# Substitutions in a minibinder against an actinomycete ABM domain protein

The starting design was a helical minibinder of 68 residues, modelled against an ABM domain-containing protein from Actinomycetes. All structures and changes in binding described here came from computation, not experiment.

Target sequence: MHARSITFMGDPSRLAAGIDYVRDDVMPMLDAIEGCLGMSMLADPETGQVIVTSSWRSAEDLDASDRLLTGSRARAAEIMGAPPEAAVWEVAVMHRDHRAAAGSCCRVTWLRLNHTDVGRGVELYRTALLPAMAELPGFCSASLLVDRRAGRACSTTTYDSRAAMESSRDRSWAIRDAGVRESGVDVMDVAEFDLVLAHLHLPELV

Starting binder sequence: SRSLFRLLLSVATVLFYIFAPLREEGDSEENRRFEERLASRFFAEEEREEAFRLVREGDLEAFRAAFA

Predicted complex (target, then binder):
Amino acid sequence: MHARSITFMGDPSRLAAGIDYVRDDVMPMLDAIEGCLGMSMLADPETGQVIVTSSWRSAEDLDASDRLLTGSRARAAEIMGAPPEAAVWEVAVMHRDHRAAAGSCCRVTWLRLNHTDVGRGVELYRTALLPAMAELPGFCSASLLVDRRAGRACSTTTYDSRAAMESSRDRSWAIRDAGVRESGVDVMDVAEFDLVLAHLHLPELV
Amino acid sequence: SRSLFRLLLSVATVLFYIFAPLREEGDSEENRRFEERLASRFFAEEEREEAFRLVREGDLEAFRAAFA
């Protein structure tokens, strides 16, 4: 399973139009493309930062979709007022406790993998970090995306509400700190978002 | 295997550092419930008292040796 993320460092005043375009035009387009398993849209209404993520059955299906999405990506960039920044990922870990509902929120952590053993780091995430995160009140789902060639990863944790996400900050920081210390990876950034759109054939990418 | 043993040592180390802040921050009901749920995932009932004693004492190496 593979994912593509498109990031826009947009304008908060354009966000409503951007959400409408993705919901009304992009989501149906993705549904019609063979091998698309789902999509999500994250947005921070204070900064205008947007992340649109699609999931794919195979790397081949992901690659084949790129030319089909070039026009919609350019239109989304025009509406949001920012250039699209694309990234491609392997889905190393994906777990959903339950389906995300309205008002769900996400915390995203970007990681630099350095020259660490990525396979062992993924197993540490699966066997220790994920079970600990799953005990956080209001936990909904978690994913770990990896790009082995670029030496980067991205972890997303979804909560039932902004209140649940905010109350989990200290405990989730402790879990993250323990994991990054033991694996030798670096935290490059952490950001929090509203989950504004979710449409998943497989419900685990949030 | 050596691979599995190294993973178990890493899991034990992660758990030690997850529990350490909970013991230092005082005893809120929410922290106690989280600690209880997490401990039930990773420790048998008879292991929990010793696990928390070693965390409270700050003895990472004894914790790793006992629970890896």
């Amino acid at each position: 399973m593979h994912a593509r993320s498109i990031t826009f460092m947009g304008d908060p005043s354009r966000l409503a139009a951007g959400i409408d375009y993705v919901r009304d035009d992009v989501m149906p387009m993705l549904d019609a493309i063979e091998g698309c398993l789902g999509m999500s849209m994250l947005a921070d209404p204070e900064t205008g930062q947007v992340i649109v993520t699609s999931s794919w059955r195979s790397a081949e299906d992901l690659d084949a979709s790129d030319r089909l999405l070039t026009g919609s990506r350019a239109r989304a960039a025009e509406i949001m007022g920012a250039p699209p920044e694309a990234a491609v990922w392997e889905v190393a870990v994906m777990h959903r406790d339950h389906r995300a509902a309205a008002g769900s929120c996400c915390r995203v952590t970007w990681l630099r993998l350095n020259h660490t053993d990525v396979g062992r780091g993924v197993e540490l995430y699966r066997t220790a970090l994920l079970p600990a995160m799953a005990e956080l009140p209001g936990f909904c789902s978690a994913s770990l995306l990896v790009d082995r060639r670029a030496g980067r990863a991205c972890s997303t944790t979804t909560y039932d509400s902004r209140a649940a996400m905010e109350s989990s900050r200290d405990r989730s920081w402790a879990i993250r700190d323990a994991g990054v210390r033991e694996s030798g990876v670096d935290v490059m950034d952490v950001a929090e978002f509203d989950l504004v759109l979710a449409h998943l054939h497989l419900p685990e990418l949030v | 295997s050596r691979s599995l043993f190294r993973l178990l040592l890493s899991v034990a180390t992660v758990l030690f550092y997850i529990f350490a802040p909970l013991r230092e921050e005082g005893d809120s009901e929410e922290n106690r419930r989280f600690e209880e749920r997490l401990a039930s995932r990773f420790f048998a009932e008879e292991e929990r008292e010793e696990a928390f004693r070693l965390v409270r004492e700050g003895d990472l190496e004894a914790f790793r040796a006992a629970f890896a």

The binder rested its first two helices on a largely helical patch of the target. Along helix 1, V11, V14 and I18 covered a nonpolar surface formed by target L124, A128, I175 and A178. Beside them, binder S10 and T13 met target E182, and Y17 lay against target A178 and R181.

On helix 2, F34, L38 and F42 covered target P131, A132, E135 and L136. Binder R37 and R41 formed salt bridges with target E135, while E30 and N31 engaged target R171.

Each variant was built on, and compared with, the best design so far, called the template. Substitutions always belong to the binder, and residues numbered above 68 to the target.

## E30W/F34T

E30W/F34T gave a predicted loss in binding. Tryptophan at position 30 reached target P137, S167 and S168 but gave up the salt bridge to R171. The F34 ring had nestled against target E135, L136 and R171, whereas the much smaller threonine only grazed that area. The new surface probably did not repay the missing ring and charge pair, though their separate costs are unknown.

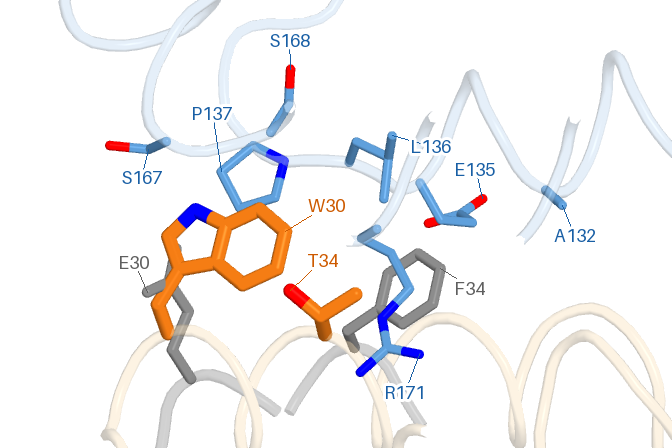
E30W/F34T near target E135, L136, P137 and R171, with old side chains in gray, new ones in orange and target residues in blue. Here and below, any dashes link polar atoms that lie close in one sampled model; only those that persist from model to model count as bonds in the text.

## L38F/F42Q

Predicted affinity was much lower with L38F/F42Q. In the template, L38 touched target A132 and F42 lay on P131, but the variant could not be placed reliably on the target. A rigid ring may have crowded the alanine, or polar glutamine may have made a poor cover for the proline.

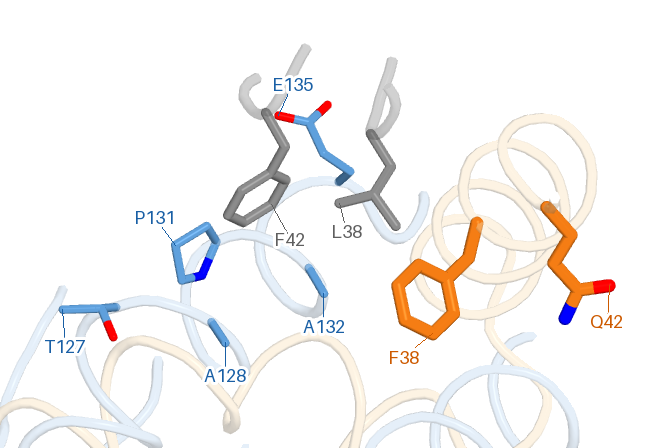
L38F/F42Q laid onto the template's pose, near target P131, A132 and E135.

## R6W/I18V/E30W

The combination R6W/I18V/E30W brought a large predicted loss. It removed a possible repulsion between binder R6 and target R120, but also shortened the side chain touching target I175 and removed the charge paired with R171. No dependable pose emerged, so the contacts could not show which change mattered.

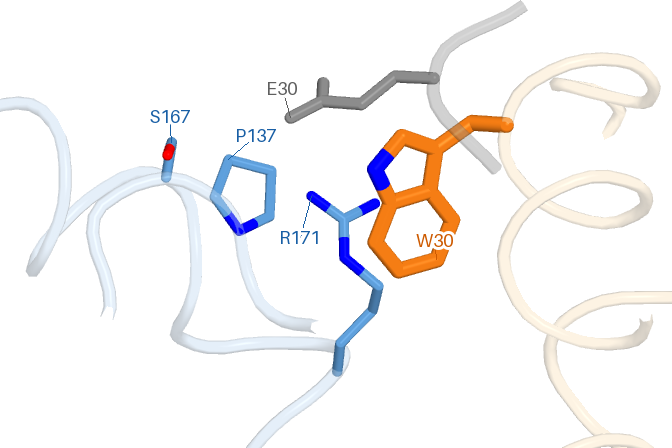
E30W superimposed on the template's pose, beside target P137, S167 and R171.

## T13N/Y17Q

With T13N/Y17Q, predicted affinity fell sharply. N13 still touched target E182, and Q17 kept the contacts with A178 and R181 while adding a hydrogen bond to R181. Elsewhere, binder R37 lost its hydrogen bond to the backbone of target E135. These modest shifts do not explain so large a loss. In general, an exposed hydrogen bond can be worth little, because water already satisfies both partners.

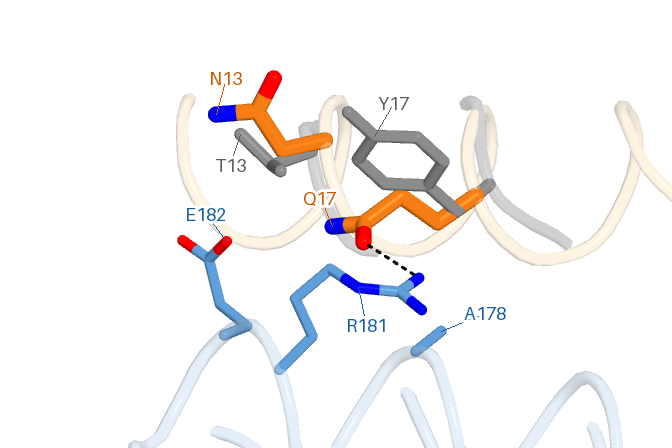
T13N/Y17Q with target A178, R181 and E182.

## V11L

V11L alone produced a large predicted loss. Both valine and leucine rested against target A128, so the contacts offer no explanation. One possibility is that the helices approached too closely here to accommodate a longer side chain comfortably.

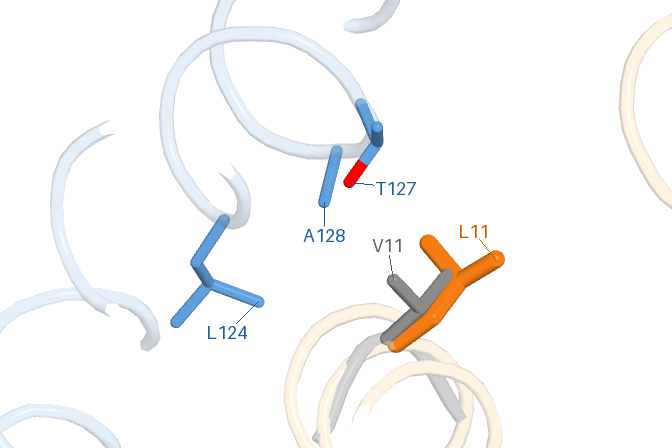
V11L facing target L124, T127 and A128.

## V11F/R41M

The V11F/R41M variant had lower predicted affinity. F11 touched target T127 as well as A128. M41 stayed against target P131 and E135 but, being uncharged, could not keep the salt bridge to E135. Either that missing charge or the bulk at position 11 may have outweighed the extra packing that appeared elsewhere.

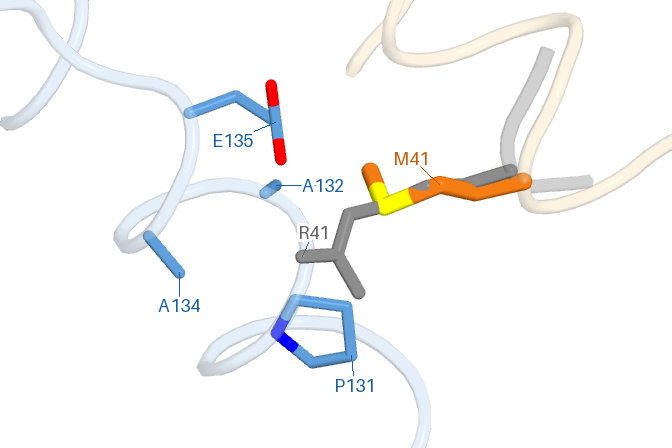
R41M beside target P131, A132 and E135.

## F34Y

F34Y gave a predicted gain and became the template. The ring kept its place against target E135, L136 and R171, and the added hydroxyl formed a hydrogen bond to the backbone of A132. Adding a polar contact while preserving the aromatic packing probably accounted for the gain, which came even though binder Y17 lost contact with target A178.

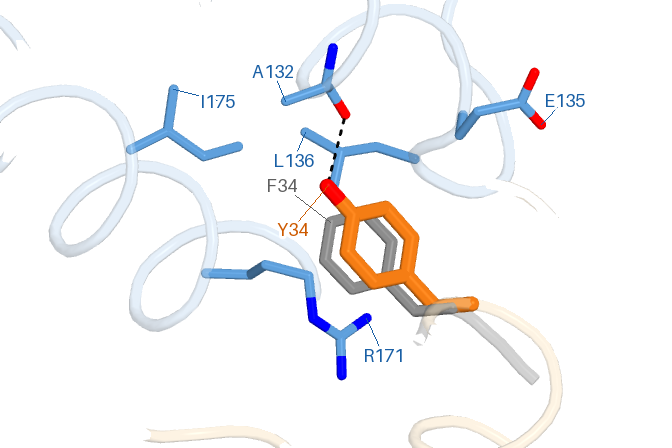
F34Y among target A132, E135, L136 and R171.

## R6L/S10T/N31V

A large predicted loss followed R6L/S10T/N31V. In the template, R6 only brushed target R120, whereas S10 made hydrogen bonds to R120 and E182, and N31 to R171. The variant had no reliable pose. Valine's side chain cannot form hydrogen bonds, and threonine's extra methyl may have misaligned its hydroxyl, so disrupted polar contacts are a plausible cause.

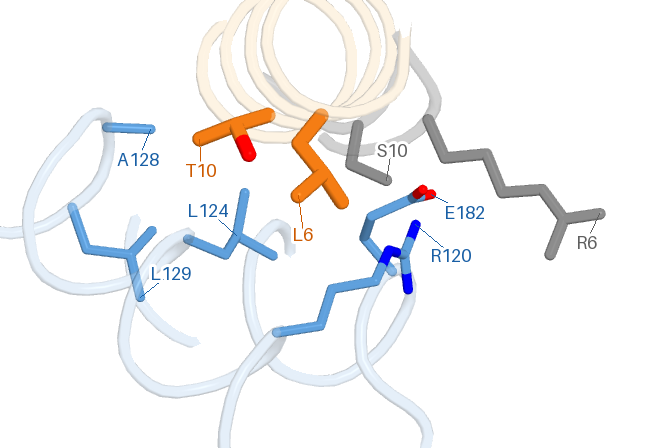
R6L and S10T laid onto the template's pose, near target R120, L124 and E182.

## R6W/V14L

R6W/V14L left predicted affinity far lower. Binder R6 was peripheral, but V14 sat in the middle of the helix 1 contact, enclosed by target L124, A128, A178 and E182. Leucine may have overfilled that space. The variant's placement was uncertain, however, and a contribution from the tryptophan cannot be excluded.

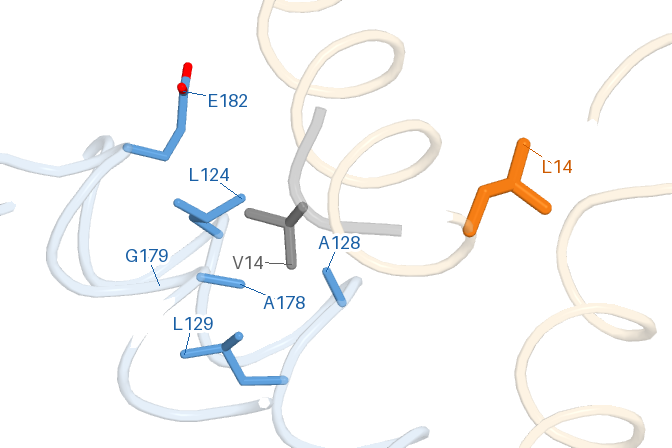
V14L overlaid on the template's pose, among target L124, A128, A178 and E182.

## V14H/E30F/F42Y

For V14H/E30F/F42Y, the predicted loss was large. E30 had no steady partner in this template, and F42Y kept a ring at the position facing target P131. That makes V14H the likeliest cause, since it put a larger, polar group into a mostly nonpolar recess. No trustworthy complex was obtained to support this inference.

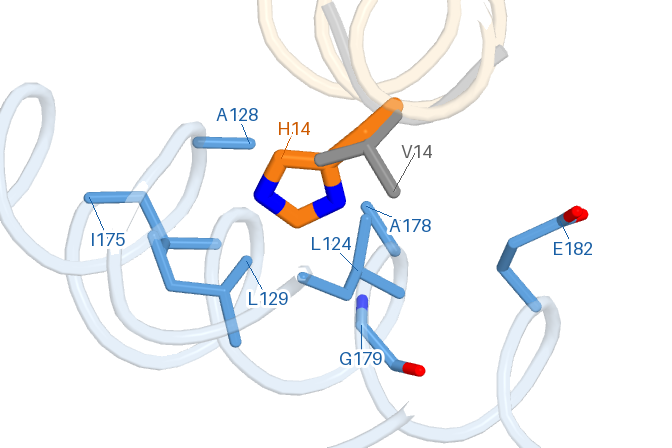
V14H laid onto the template's pose, with target L124, A128, A178 and E182.

## E25Q/A51M

Predicted affinity was higher with E25Q/A51M, and both substitutions joined F34Y in the template. E25 had made no lasting contact, while Q25 lightly touched target D170 and W173. Position 51, on helix 3, had no steady target contact before or after. Binder Y17 regained target A178, and L7 lost L124. Removing a negative charge near D170 may have eased repulsion, although neither substitution was tested alone.

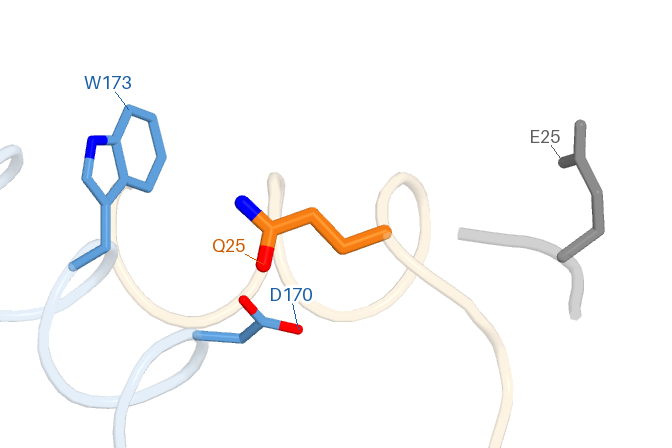
E25Q near target D170 and W173, with the old binder laid onto the new pose.

## L22V/E36R/A65R

L22V/E36R/A65R resulted in a large predicted loss. Of these positions, only L22 had consistently touched the target, at R171, and the variant found no convincing pose. Valine is shorter than leucine and less favorable in a helix, which may have disturbed that contact. The arginines also made the binder more positive, possibly a drawback at an arginine-rich site.

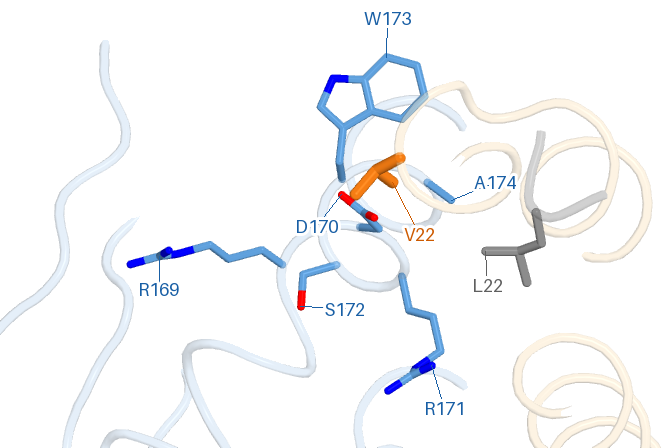
L22V superimposed on the template's pose, near target D170, R171 and A174.

## Y17G

Y17G on its own lowered predicted affinity greatly. The tyrosine had lain across target A178 and R181, and with glycine there the binder could not be positioned with confidence. Glycine offers no side chain for packing and makes a helix more flexible, so the damage may have extended to helix 1 as a whole.

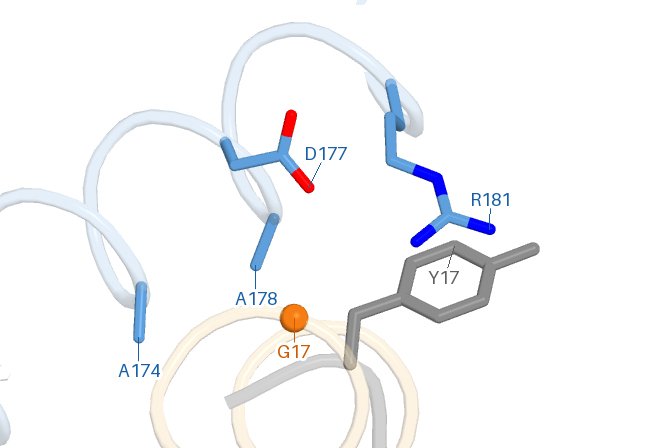
Y17G overlaid on the template's pose, beside target A178 and R181.

## L8S/P21A/Y34F

L8S/P21A/Y34F yielded a predicted gain and became the template. Position 8 had no steady target contact in either form. P21 had touched target W173, whereas A21 sat against A174. The restored F34 gave up the backbone hydrogen bond but packed against target A132 and I175 as well as E135, L136 and R171. Binder I18 also reached target A178, Q25 formed a hydrogen bond to the backbone of D170, and R6 no longer lay close to R120.

Proline lacks the backbone NH that a regular helix needs, so alanine may have let helix 1 settle more closely. No variant isolated P21A, though, and this result does not show that phenylalanine itself outperformed tyrosine.

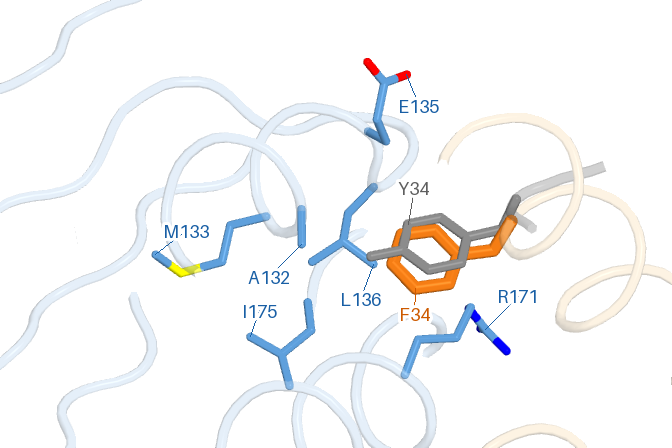
Y34F among target A132, E135, L136, R171 and I175.

## Y17T

Y17T left predicted affinity essentially unchanged, and the template kept its tyrosine. Threonine held the contact with target A178 but not R181. Contacts from binder L22 to target A174 and from E30 to R171 also dropped away. An aromatic ring was therefore dispensable in this template, which suggests that glycine's earlier cost came from backbone flexibility or from having no side chain at all.

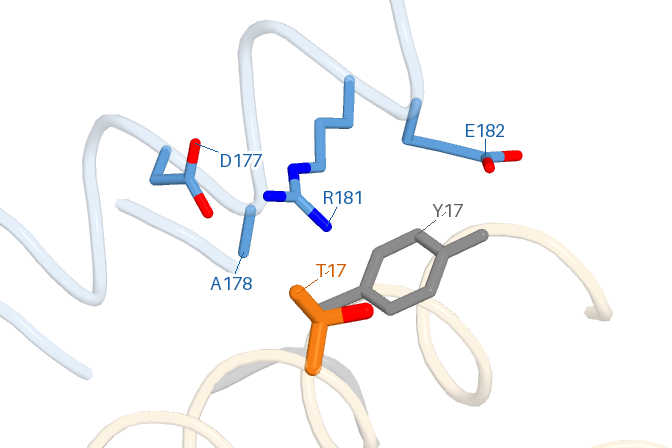
Y17T beside target A178 and R181.

## E30W/F34N

Predicted affinity was far lower for E30W/F34N. W30 touched target P137 and R171, and N34 formed a hydrogen bond to the backbone of E135, but the ring's broad packing was gone. Despite some new contacts elsewhere, binder V11 lost target A128, and Y17 and I18 lost A178. As with F34T, a small polar residue probably left the ring's space unfilled, although E30W accompanied both substitutions and may have shared the cost.

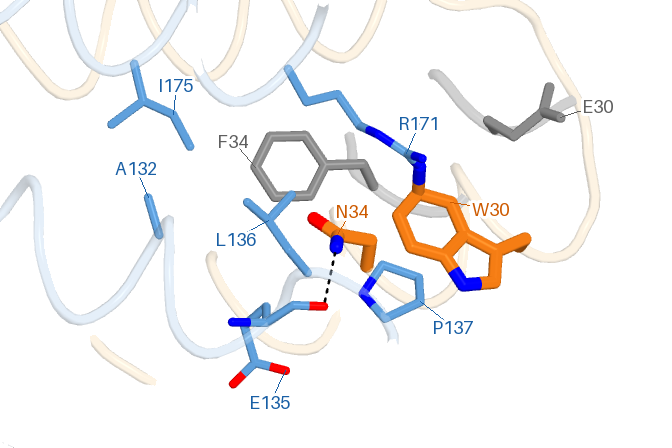
E30W/F34N near target E135, L136, P137 and R171.

## A21V/E30W/L38K

A21V/E30W/L38K caused a large predicted loss. In the template, A21 met target A174, E30 leaned on R171, and L38 covered A132 and E135. Lysine might have paired with E135, but it would also have brought a charge onto a nonpolar patch, and valine may have crowded A174. Without a reliable pose, these explanations remain tentative.

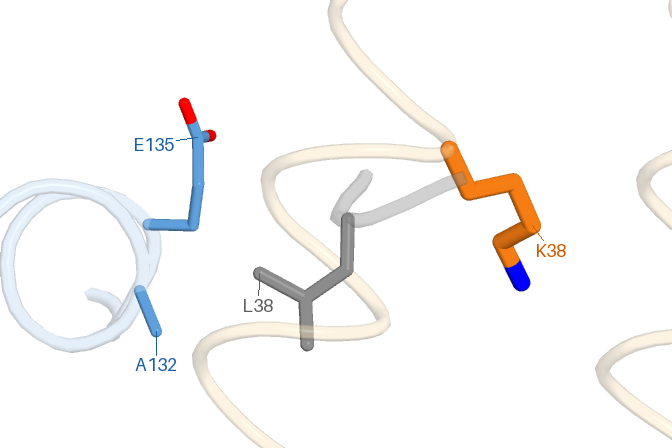
L38K laid onto the template's pose, with target A132 and E135.

## The best design: L8S/P21A/E25Q/A51M

The best design carried L8S/P21A/E25Q/A51M, with position 34 back at its original phenylalanine. Its predicted affinity was much higher than that of the starting design, and its interface was modelled with confidence.

Final binder sequence: SRSLFRLSLSVATVLFYIFAALREQGDSEENRRFEERLASRFFAEEEREEMFRLVREGDLEAFRAAFA

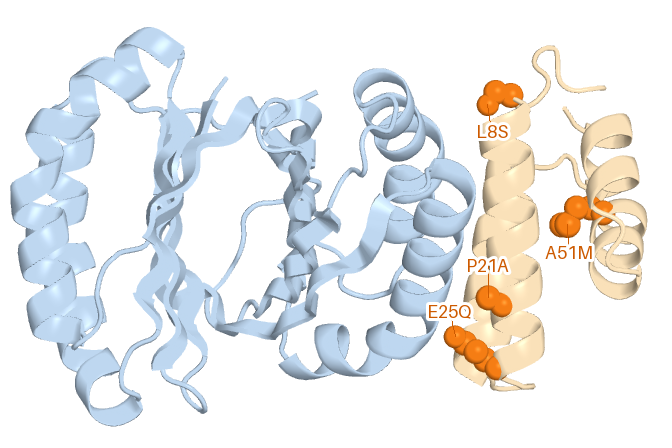
The final complex, with the target in pale blue, the binder in pale orange and the L8S/P21A/E25Q/A51M side chains as orange spheres.

## What this target wants from a binder

On helix 1, the predictions favor compact nonpolar side chains: valines at 11 and 14 and isoleucine at 18, facing target L124, A128, I175 and A178. Position 17 accepts tyrosine or threonine. Further along, the favored design has alanine at 21 against target A174, leucine at 22 against R171, and neutral glutamine at 25 beside D170, though these were only tested in combinations.

On helix 2, the predictions favor phenylalanine or tyrosine at 34, among target A132, E135, L136 and R171, with hydrophobic L38 and F42 covering A132 and P131. Polar partners surround this core: binder S10 for target R120 and E182, N31 for R171, and R37 and R41 for E135.

The predictions argue most directly against leucine at 11 and glycine at 17. Combined substitutions also caution against larger residues at 14, small polar ones at 34, tryptophan at 30, and trading established packing or salt bridges for new contacts at the rim.